Mutations in a nanobody directed at a Brevundimonas DUF1311 protein

The surface that the nanobody covers on its target, a DUF1311 domain-containing protein from an unclassified Brevundimonas, is almost entirely helical. Basic, acidic and neutral polar side chains line it, interspersed with a few hydrophobic ones. All structures and binding effects described here are predictions from modelled interfaces, not measurements.

Target sequence: MPVLASLLFGAALMQEKSNLSAAYDACLARARGITVEVRACTSQEHRRQDSRLNATYRELMRRLPESRRAGLRDAQRAWIAFREAECDYRGEQQGGGTLQAVIIDSCWLSFTAERADQLQHALEFEREYGD

Starting nanobody (VHH, 125 residues): QVQLVESGGGSVQAGGSLRLSCAASGQYLFGFTLGWFRQAPGKEREGVAALNLGDGTTYYADSVKGRFTVSLDNAKNTVYLQMNSLKPEDTALYYCAATGGSLIEDLDDDDFLYWGQGTQVTVSA

In silico complex, binder last:
């Protein structure tokens, strides 16, 4: 029971993080838990996911009819504000210190990668059905 | 949690140059977009230039293209606005601004969450 449950739990965690790059995984492996190096890995991956988000958003906007662009822009503005507030909230739950910074970094990365995925799915929908 | 401090404003004759600096501090500047906005008396604030820290993309208003350049000193978290060939129409209070997003479509100030207090640029004929 415990071994099988641990493997299934581990597989589920890996599936939830599948939107992050192999380069990120390799970077973390080289960092070996050293905080400054882990934070550098997270920063590099956030740059990749942010670039993907931006490119996907721009392409989605280009494909949307003008009448629907304001809605996407408003949603994106709200999401940007939400990410900052939520990640600050999660960081404050740790009571400050070095762990707070690592939690906030990870929170930003996770939300950014997830949003890029959401917009990619929306773009794929528009490509299939949006004309 | 992001603090922005502008400097480098002043008075100059038309045709002259100035360099504005925006020193940013905060925990989460990677991936941010840093931009410059300006407001002349009695006019609405308008976007001037921006730089996305994530992919290096720069944006310029048509009125400043070819005359202004944004750049970044990564070591100091400082964004510069080099302003050349200044015109009296460039006279304004210049603000540094920042957002955690990478989405700069039209240099829209509603996209920016953090603002400095501004630095005055005056260009005399």

Residues are numbered sequentially along each chain, without an antibody numbering scheme, and mutations always belong to the binder. Each candidate is built on the best design so far, called the reference, and compared with it. The first reference is the starting nanobody, which the modelling cannot place reliably on the target.

1. Once Tyr28Lys is in the sequence, predicted affinity is essentially unchanged. The mutation trades an aromatic ring in CDR1 for a flexible, positively charged chain. Neither version settles into a dependable binding position, so no contacts can be assigned, and the starting design remains the reference.

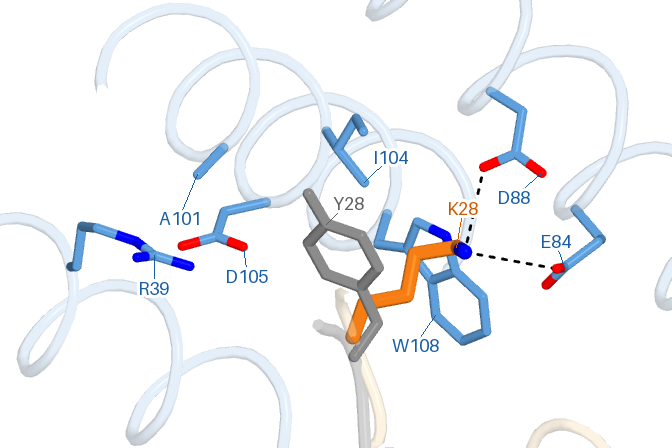
Tyr28Lys near target Arg39, Glu84, Asp88, Ile104, Asp105 and Trp108, with the old side chain in gray, the new one in orange and target residues in blue. Throughout, dashed lines are the polar contacts of just the one model drawn; the text counts only contacts that most of the models share.

2. Following Leu53Gln and Glu105Tyr, the modelled complex is about equally stable. CDR2 gains a polar amide, while CDR3 exchanges a negative charge for a ring. Placement on the target stays uncertain, and neither mutation is kept.

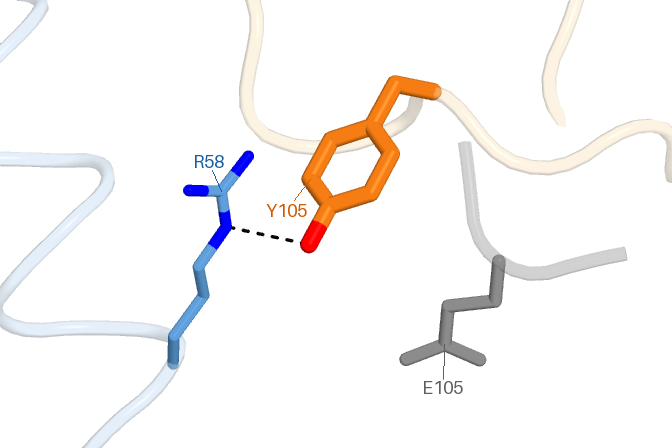
Glu105Tyr beside target Arg58, with the old binder superimposed on the new pose.

3. The variant with Tyr28Phe and Phe30Asn is predicted to bind about as well as the reference. Removing a hydroxyl at one CDR1 position and a ring at another still leaves the interface undefined. The pair is set aside.

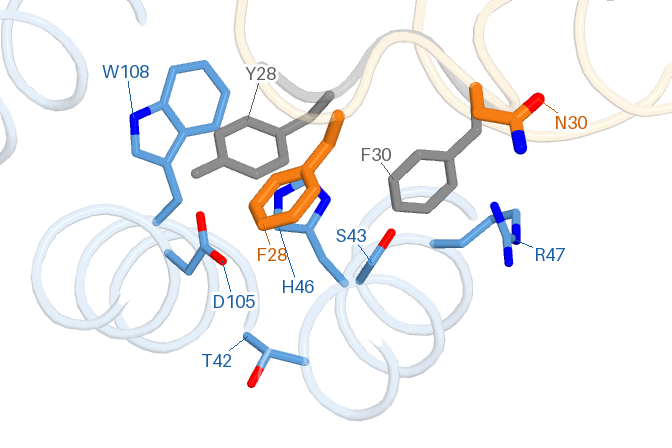
Tyr28Phe and Phe30Asn with target Thr42, Ser43, His46, Arg47, Asp105 and Trp108, the old binder overlaid on the new pose.

4. Computed affinity decreases following Ser102Asn and Leu103Thr. These CDR3 mutations lengthen a polar side chain and make its hydrophobic neighbour smaller and more polar. With no trustworthy orientation before or after, contacts cannot explain the decline, and the reference stands.

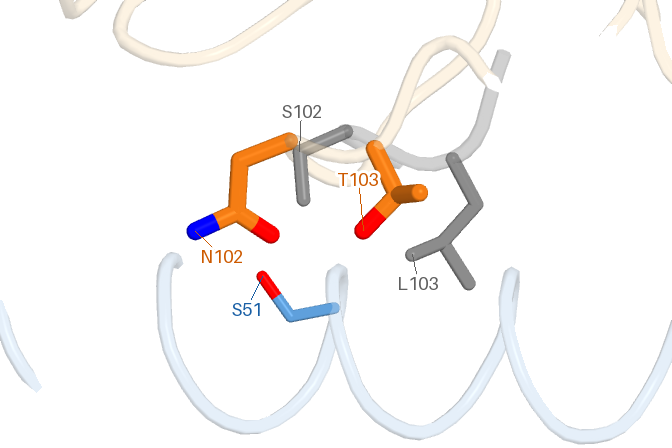
Ser102Asn and Leu103Thr near target Ser51, with the old binder superimposed on the new pose.

5. Tyr28Trp yields a binder expected to grip the target about as firmly as the reference. The larger ring offers more hydrophobic surface but, like lysine and phenylalanine before it, brings no well-defined complex. It is not retained.

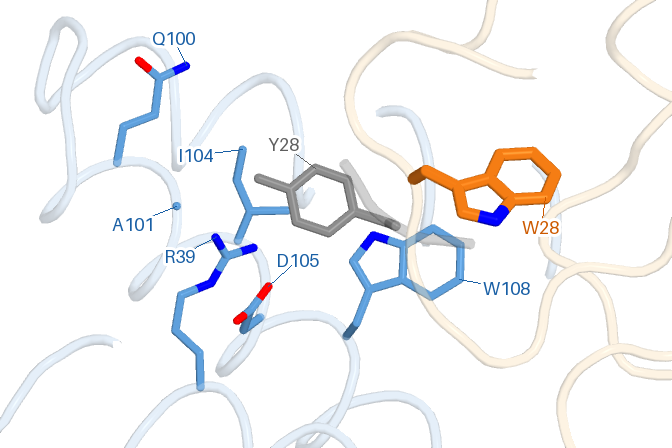
Tyr28Trp among target Arg39, Gln100, Ala101, Ile104, Asp105 and Trp108.

6. The binder with Tyr28Gln and Leu113Lys is a far stronger predicted hit than the reference. Where there was no reliable interface, Gln28 in CDR1 now rests against target Ile104, Asp105 and Trp108, and Lys113 in CDR3 forms a salt bridge with target Glu84. Glutamine plausibly suits a patch that mixes hydrophobic and acidic groups, while lysine complements a charge that leucine cannot. The gain belongs to the pair, since neither is tested alone, and this candidate becomes the reference.

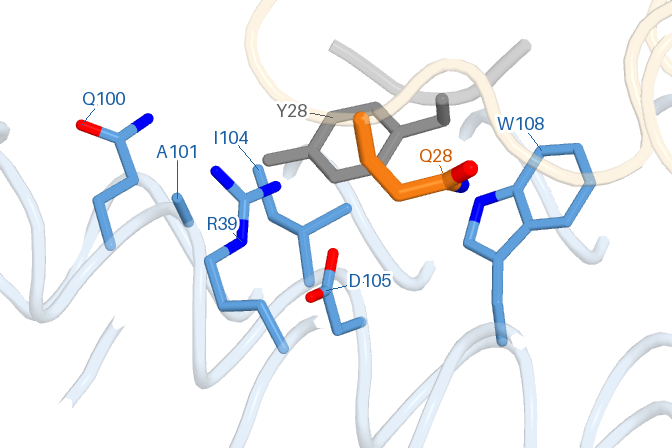
Tyr28Gln with target Arg39, Gln100, Ala101, Ile104, Asp105 and Trp108.

7. With Gln28Leu and Gly54Ser in the sequence, predicted affinity is much lower. Leu28 keeps no lasting hold on the patch that glutamine occupied, and neighbouring binder Gln27 loses its backbone hydrogen bond to target Arg39. In CDR2, Ser54 preserves glycine's backbone hydrogen bond to target Arg47 and adds a hydrogen bond to target Asp50. The visible losses lie in CDR1, which suggests leucine as the cause, although serine is not cleared. Both are rejected.

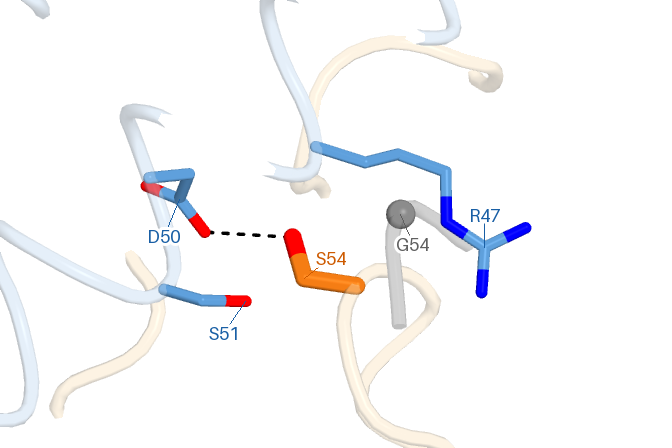
Gly54Ser beside target Arg47, Asp50 and Ser51.

8. Following Gly54Tyr, the modelled complex is far less stable. Glycine makes a backbone hydrogen bond to target Arg47, whereas with tyrosine the binder can no longer be placed with confidence. A bulky ring may obstruct the close approach of CDR2, or the loop may need a backbone shape that favours glycine. Gly54 stays.

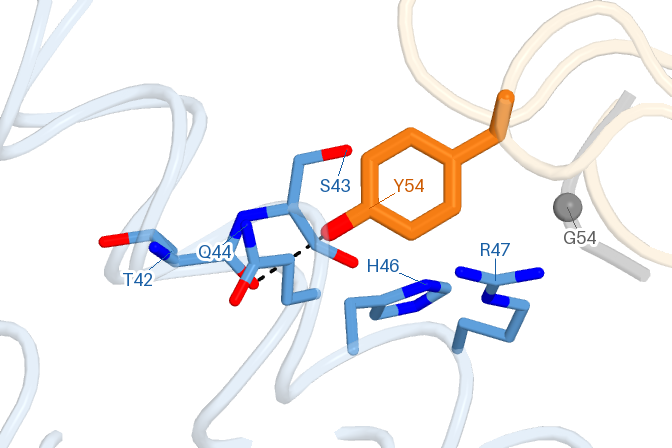
Gly54Tyr near target Thr42, Ser43, Gln44, His46 and Arg47.

9. The variant carrying Gln28Asn and Phe32His probably binds worse, according to the prediction. The shorter Asn28 still touches target Ile104 and hydrogen-bonds to target Asp105, but no longer reaches target Trp108. His32 retains phenylalanine's contact with that tryptophan and adds a hydrogen bond to target Glu84, while binder Phe30 loses its contact with target Thr42. The new polar bonds apparently fail to repay the lost CDR1 packing. Neither mutation can be blamed alone, and neither is kept.

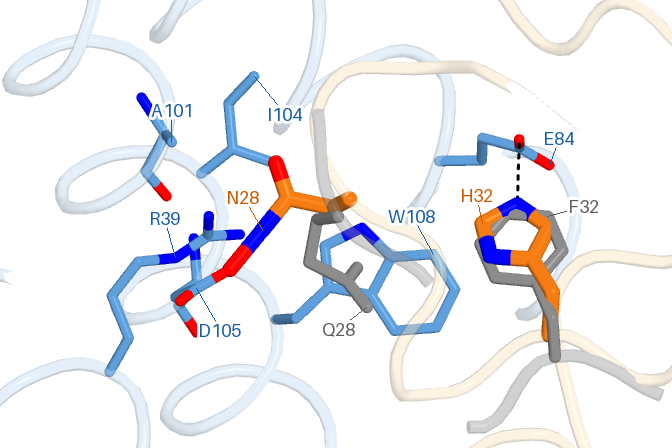
Gln28Asn and Phe32His with target Arg39, Glu84, Ala101, Ile104, Asp105 and Trp108.

10. Computed affinity is roughly maintained following Asp55Glu and Lys113Asn. In CDR2, Asp55 only grazes target Arg47; the longer glutamate lies against it but also brings negative charge close to target Asp50. At position 113, the salt bridge to target Glu84 becomes a hydrogen bond. Gains and losses may cancel, and a neutral donor seems tolerable at 113, at least in this pairing. The reference is unchanged.

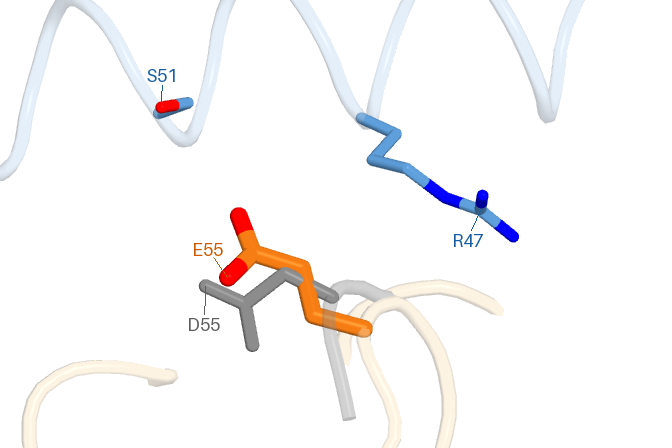
Asp55Glu beside target Arg47 and Ser51.

11. Gln27Lys yields a binder expected to grip the target less firmly. Gln27 in CDR1 makes a backbone hydrogen bond to target Arg39 and leans on target Ile104. Lysine gives up both for salt bridges with target Glu84 and Asp88, and binder Gln28 loses contact with target Trp108. The attraction seems to draw the loop out of a better arrangement, showing that new salt bridges need not be a net gain. Gln27 is retained.

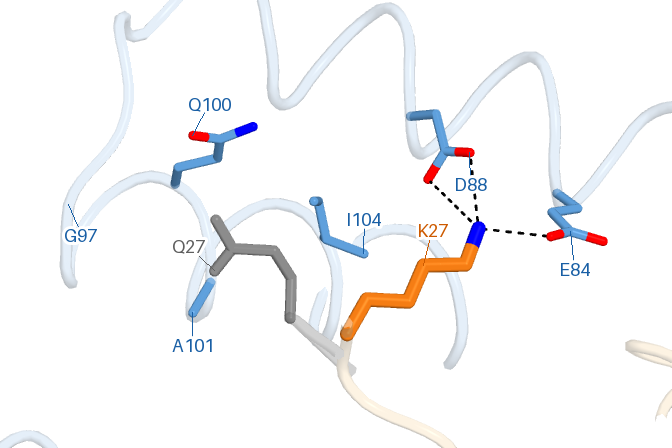
Gln27Lys among target Glu84, Asp88, Gly97, Gln100, Ala101 and Ile104.

12. The binder with Gly100Trp is a much weaker predicted hit than the reference. Gly100 in CDR3 forms a backbone hydrogen bond to target Arg83, and its replacement leaves no dependable binding position. As at position 54, the likely explanation is that a large ring cannot fit where the backbone comes so close to the target. The mutation is discarded.

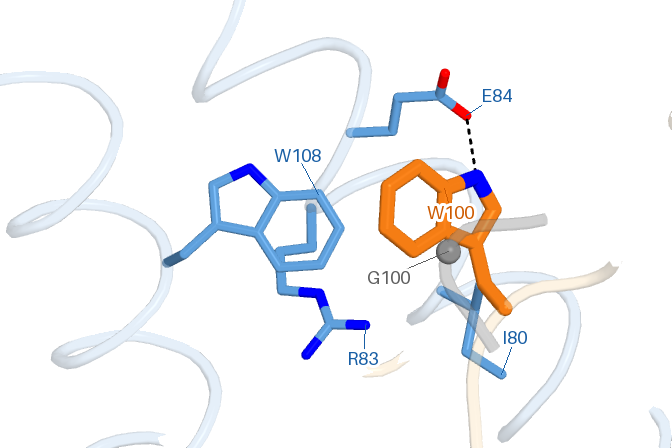
Gly100Trp with target Ile80, Arg83, Glu84 and Trp108.

13. Once Ser102Arg is in the sequence, predicted affinity is higher. Serine at this CDR3 position hydrogen-bonds to target Asp50 and Asn54; arginine lies along both and forms a salt bridge with the aspartate. Binder Ile104 also gains packing against target Arg73, Gln76 and Arg77. Arginine's length and charge, neither of which the earlier asparagine matches, plausibly anchor the loop and help seat the isoleucine. This candidate becomes the reference.

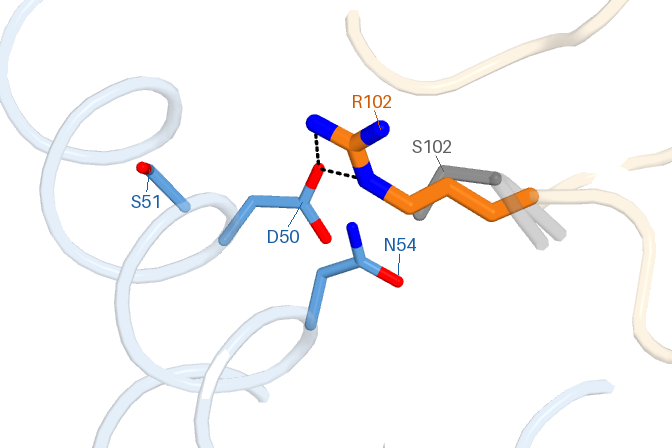
Ser102Arg beside target Asp50, Ser51 and Asn54.

14. Following Glu105Gly, the modelled complex is less stable. Binder Glu105 in CDR3 rests on target Arg73 and forms salt bridges with it and with target Arg77, whereas glycine merely brushes Arg77. Losing the acidic partner of this basic patch is the probable cost, perhaps compounded by a looser loop. The earlier tyrosine, tested without a defined interface, says little on this point. Glu105 stays.

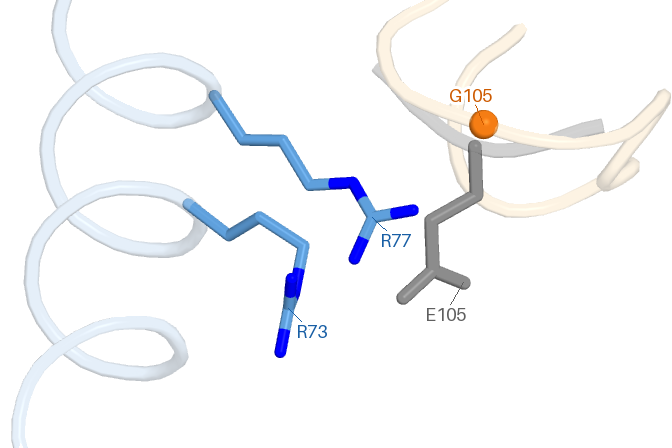
Glu105Gly with target Arg73 and Arg77.

15. The variant with Phe32Arg and Asp108Arg is predicted to bind about equally well. Phe32 lies against target Glu84 and Trp108; arginine keeps the tryptophan contact and forms a salt bridge with the glutamate. In CDR3, however, the salt bridge from binder Asp108 to target Arg77 gives way to neighbouring positive charges, and binder Gln28 also loses contact with target Asp105. A favourable charge pairing may be offsetting an unfavourable one, though the effects are not separated. The reference stands.

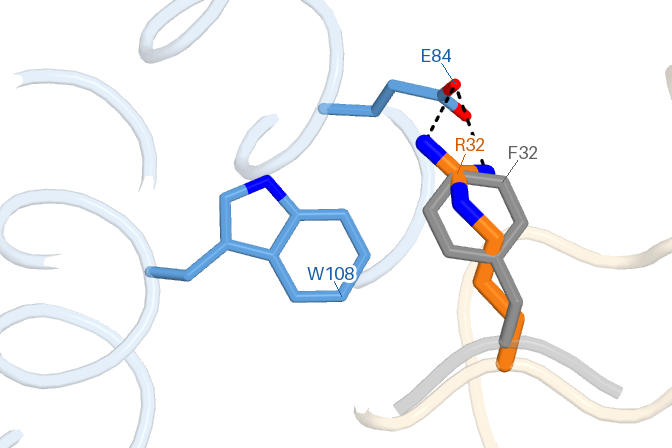
Phe32Arg beside target Glu84 and Trp108.

16. Computed affinity holds about level following Thr57Ser. Neither residue makes a persistent contact with the target from this CDR2 position, so removing a methyl group presumably has little to disturb. The mutation is not carried forward.

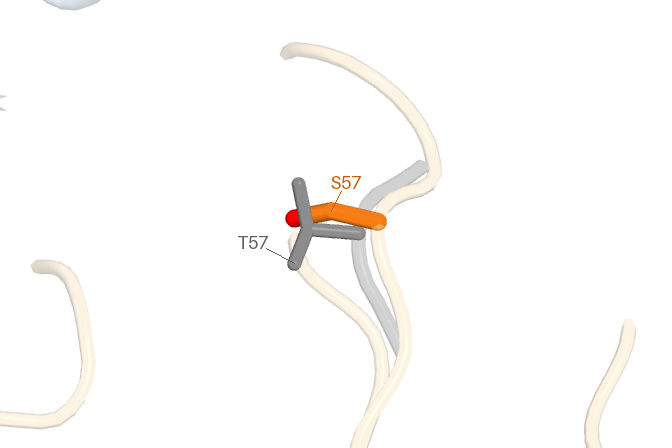
Thr57Ser, with no target residue near enough to be drawn.

17. Phe32Tyr yields a binder expected to grip the target more firmly. Tyrosine preserves phenylalanine's packing against target Glu84 and Trp108 and adds a hydrogen bond to the glutamate, presumably through its hydroxyl. Histidine and arginine also bond to Glu84, but each comes with another mutation that clouds the comparison. Here the benefit is isolated, and it appears to come from adding a polar bond without surrendering the ring. This candidate becomes the reference.

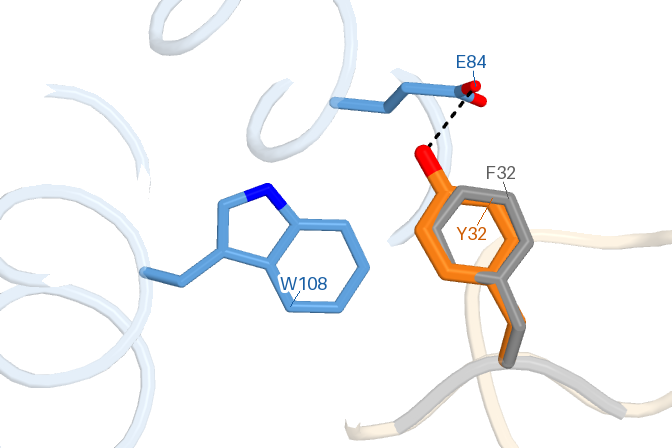
Phe32Tyr beside target Glu84 and Trp108.

The best design overall carries Tyr28Gln, Phe32Tyr, Ser102Arg and Leu113Lys. It is predicted to bind far better than the starting nanobody, and its interface is modelled with confidence.

Final sequence: QVQLVESGGGSVQAGGSLRLSCAASGQQLFGYTLGWFRQAPGKEREGVAALNLGDGTTYYADSVKGRFTVSLDNAKNTVYLQMNSLKPEDTALYYCAATGGRLIEDLDDDDFKYWGQGTQVTVSA

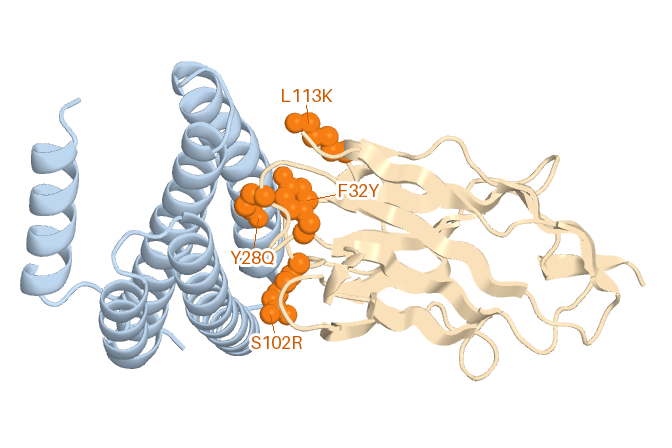
The whole final complex, with the target in pale blue, the binder in pale orange and side chains that differ from the start as orange spheres.

The predictions favour a CDR1 that fits closely over the mixed surface around target Ile104, Asp105 and Trp108. Glutamines serve at binder positions 27 and 28, with the backbone of the former bonded to target Arg39, and Phe30 covers target Ser43, His46, Asp105 and Trp108. Position 32 does best with tyrosine, which combines packing with a hydrogen bond to target Glu84. Binder Tyr114 also bonds to that glutamate. Lys113 is retained, but its salt bridge is not among the final contacts, so its separate contribution remains uncertain.

In CDR3, the predictions favour charges matched to their local surroundings: arginine at 102 for target Asp50, and acidic residues, Glu105 and Asp111, for the basic patch at target Arg73 and Arg77. Binder Ile104 supplies hydrophobic packing against that patch and target Gln76 and Ile80. Glycine is preferred at binder positions 54 and 100, where the backbone bonds to target Arg47 and Arg83. The changes to avoid are bulky rings at those glycines, removal of the acidic side chain at 105, and new polar bonds bought at the expense of existing CDR1 packing.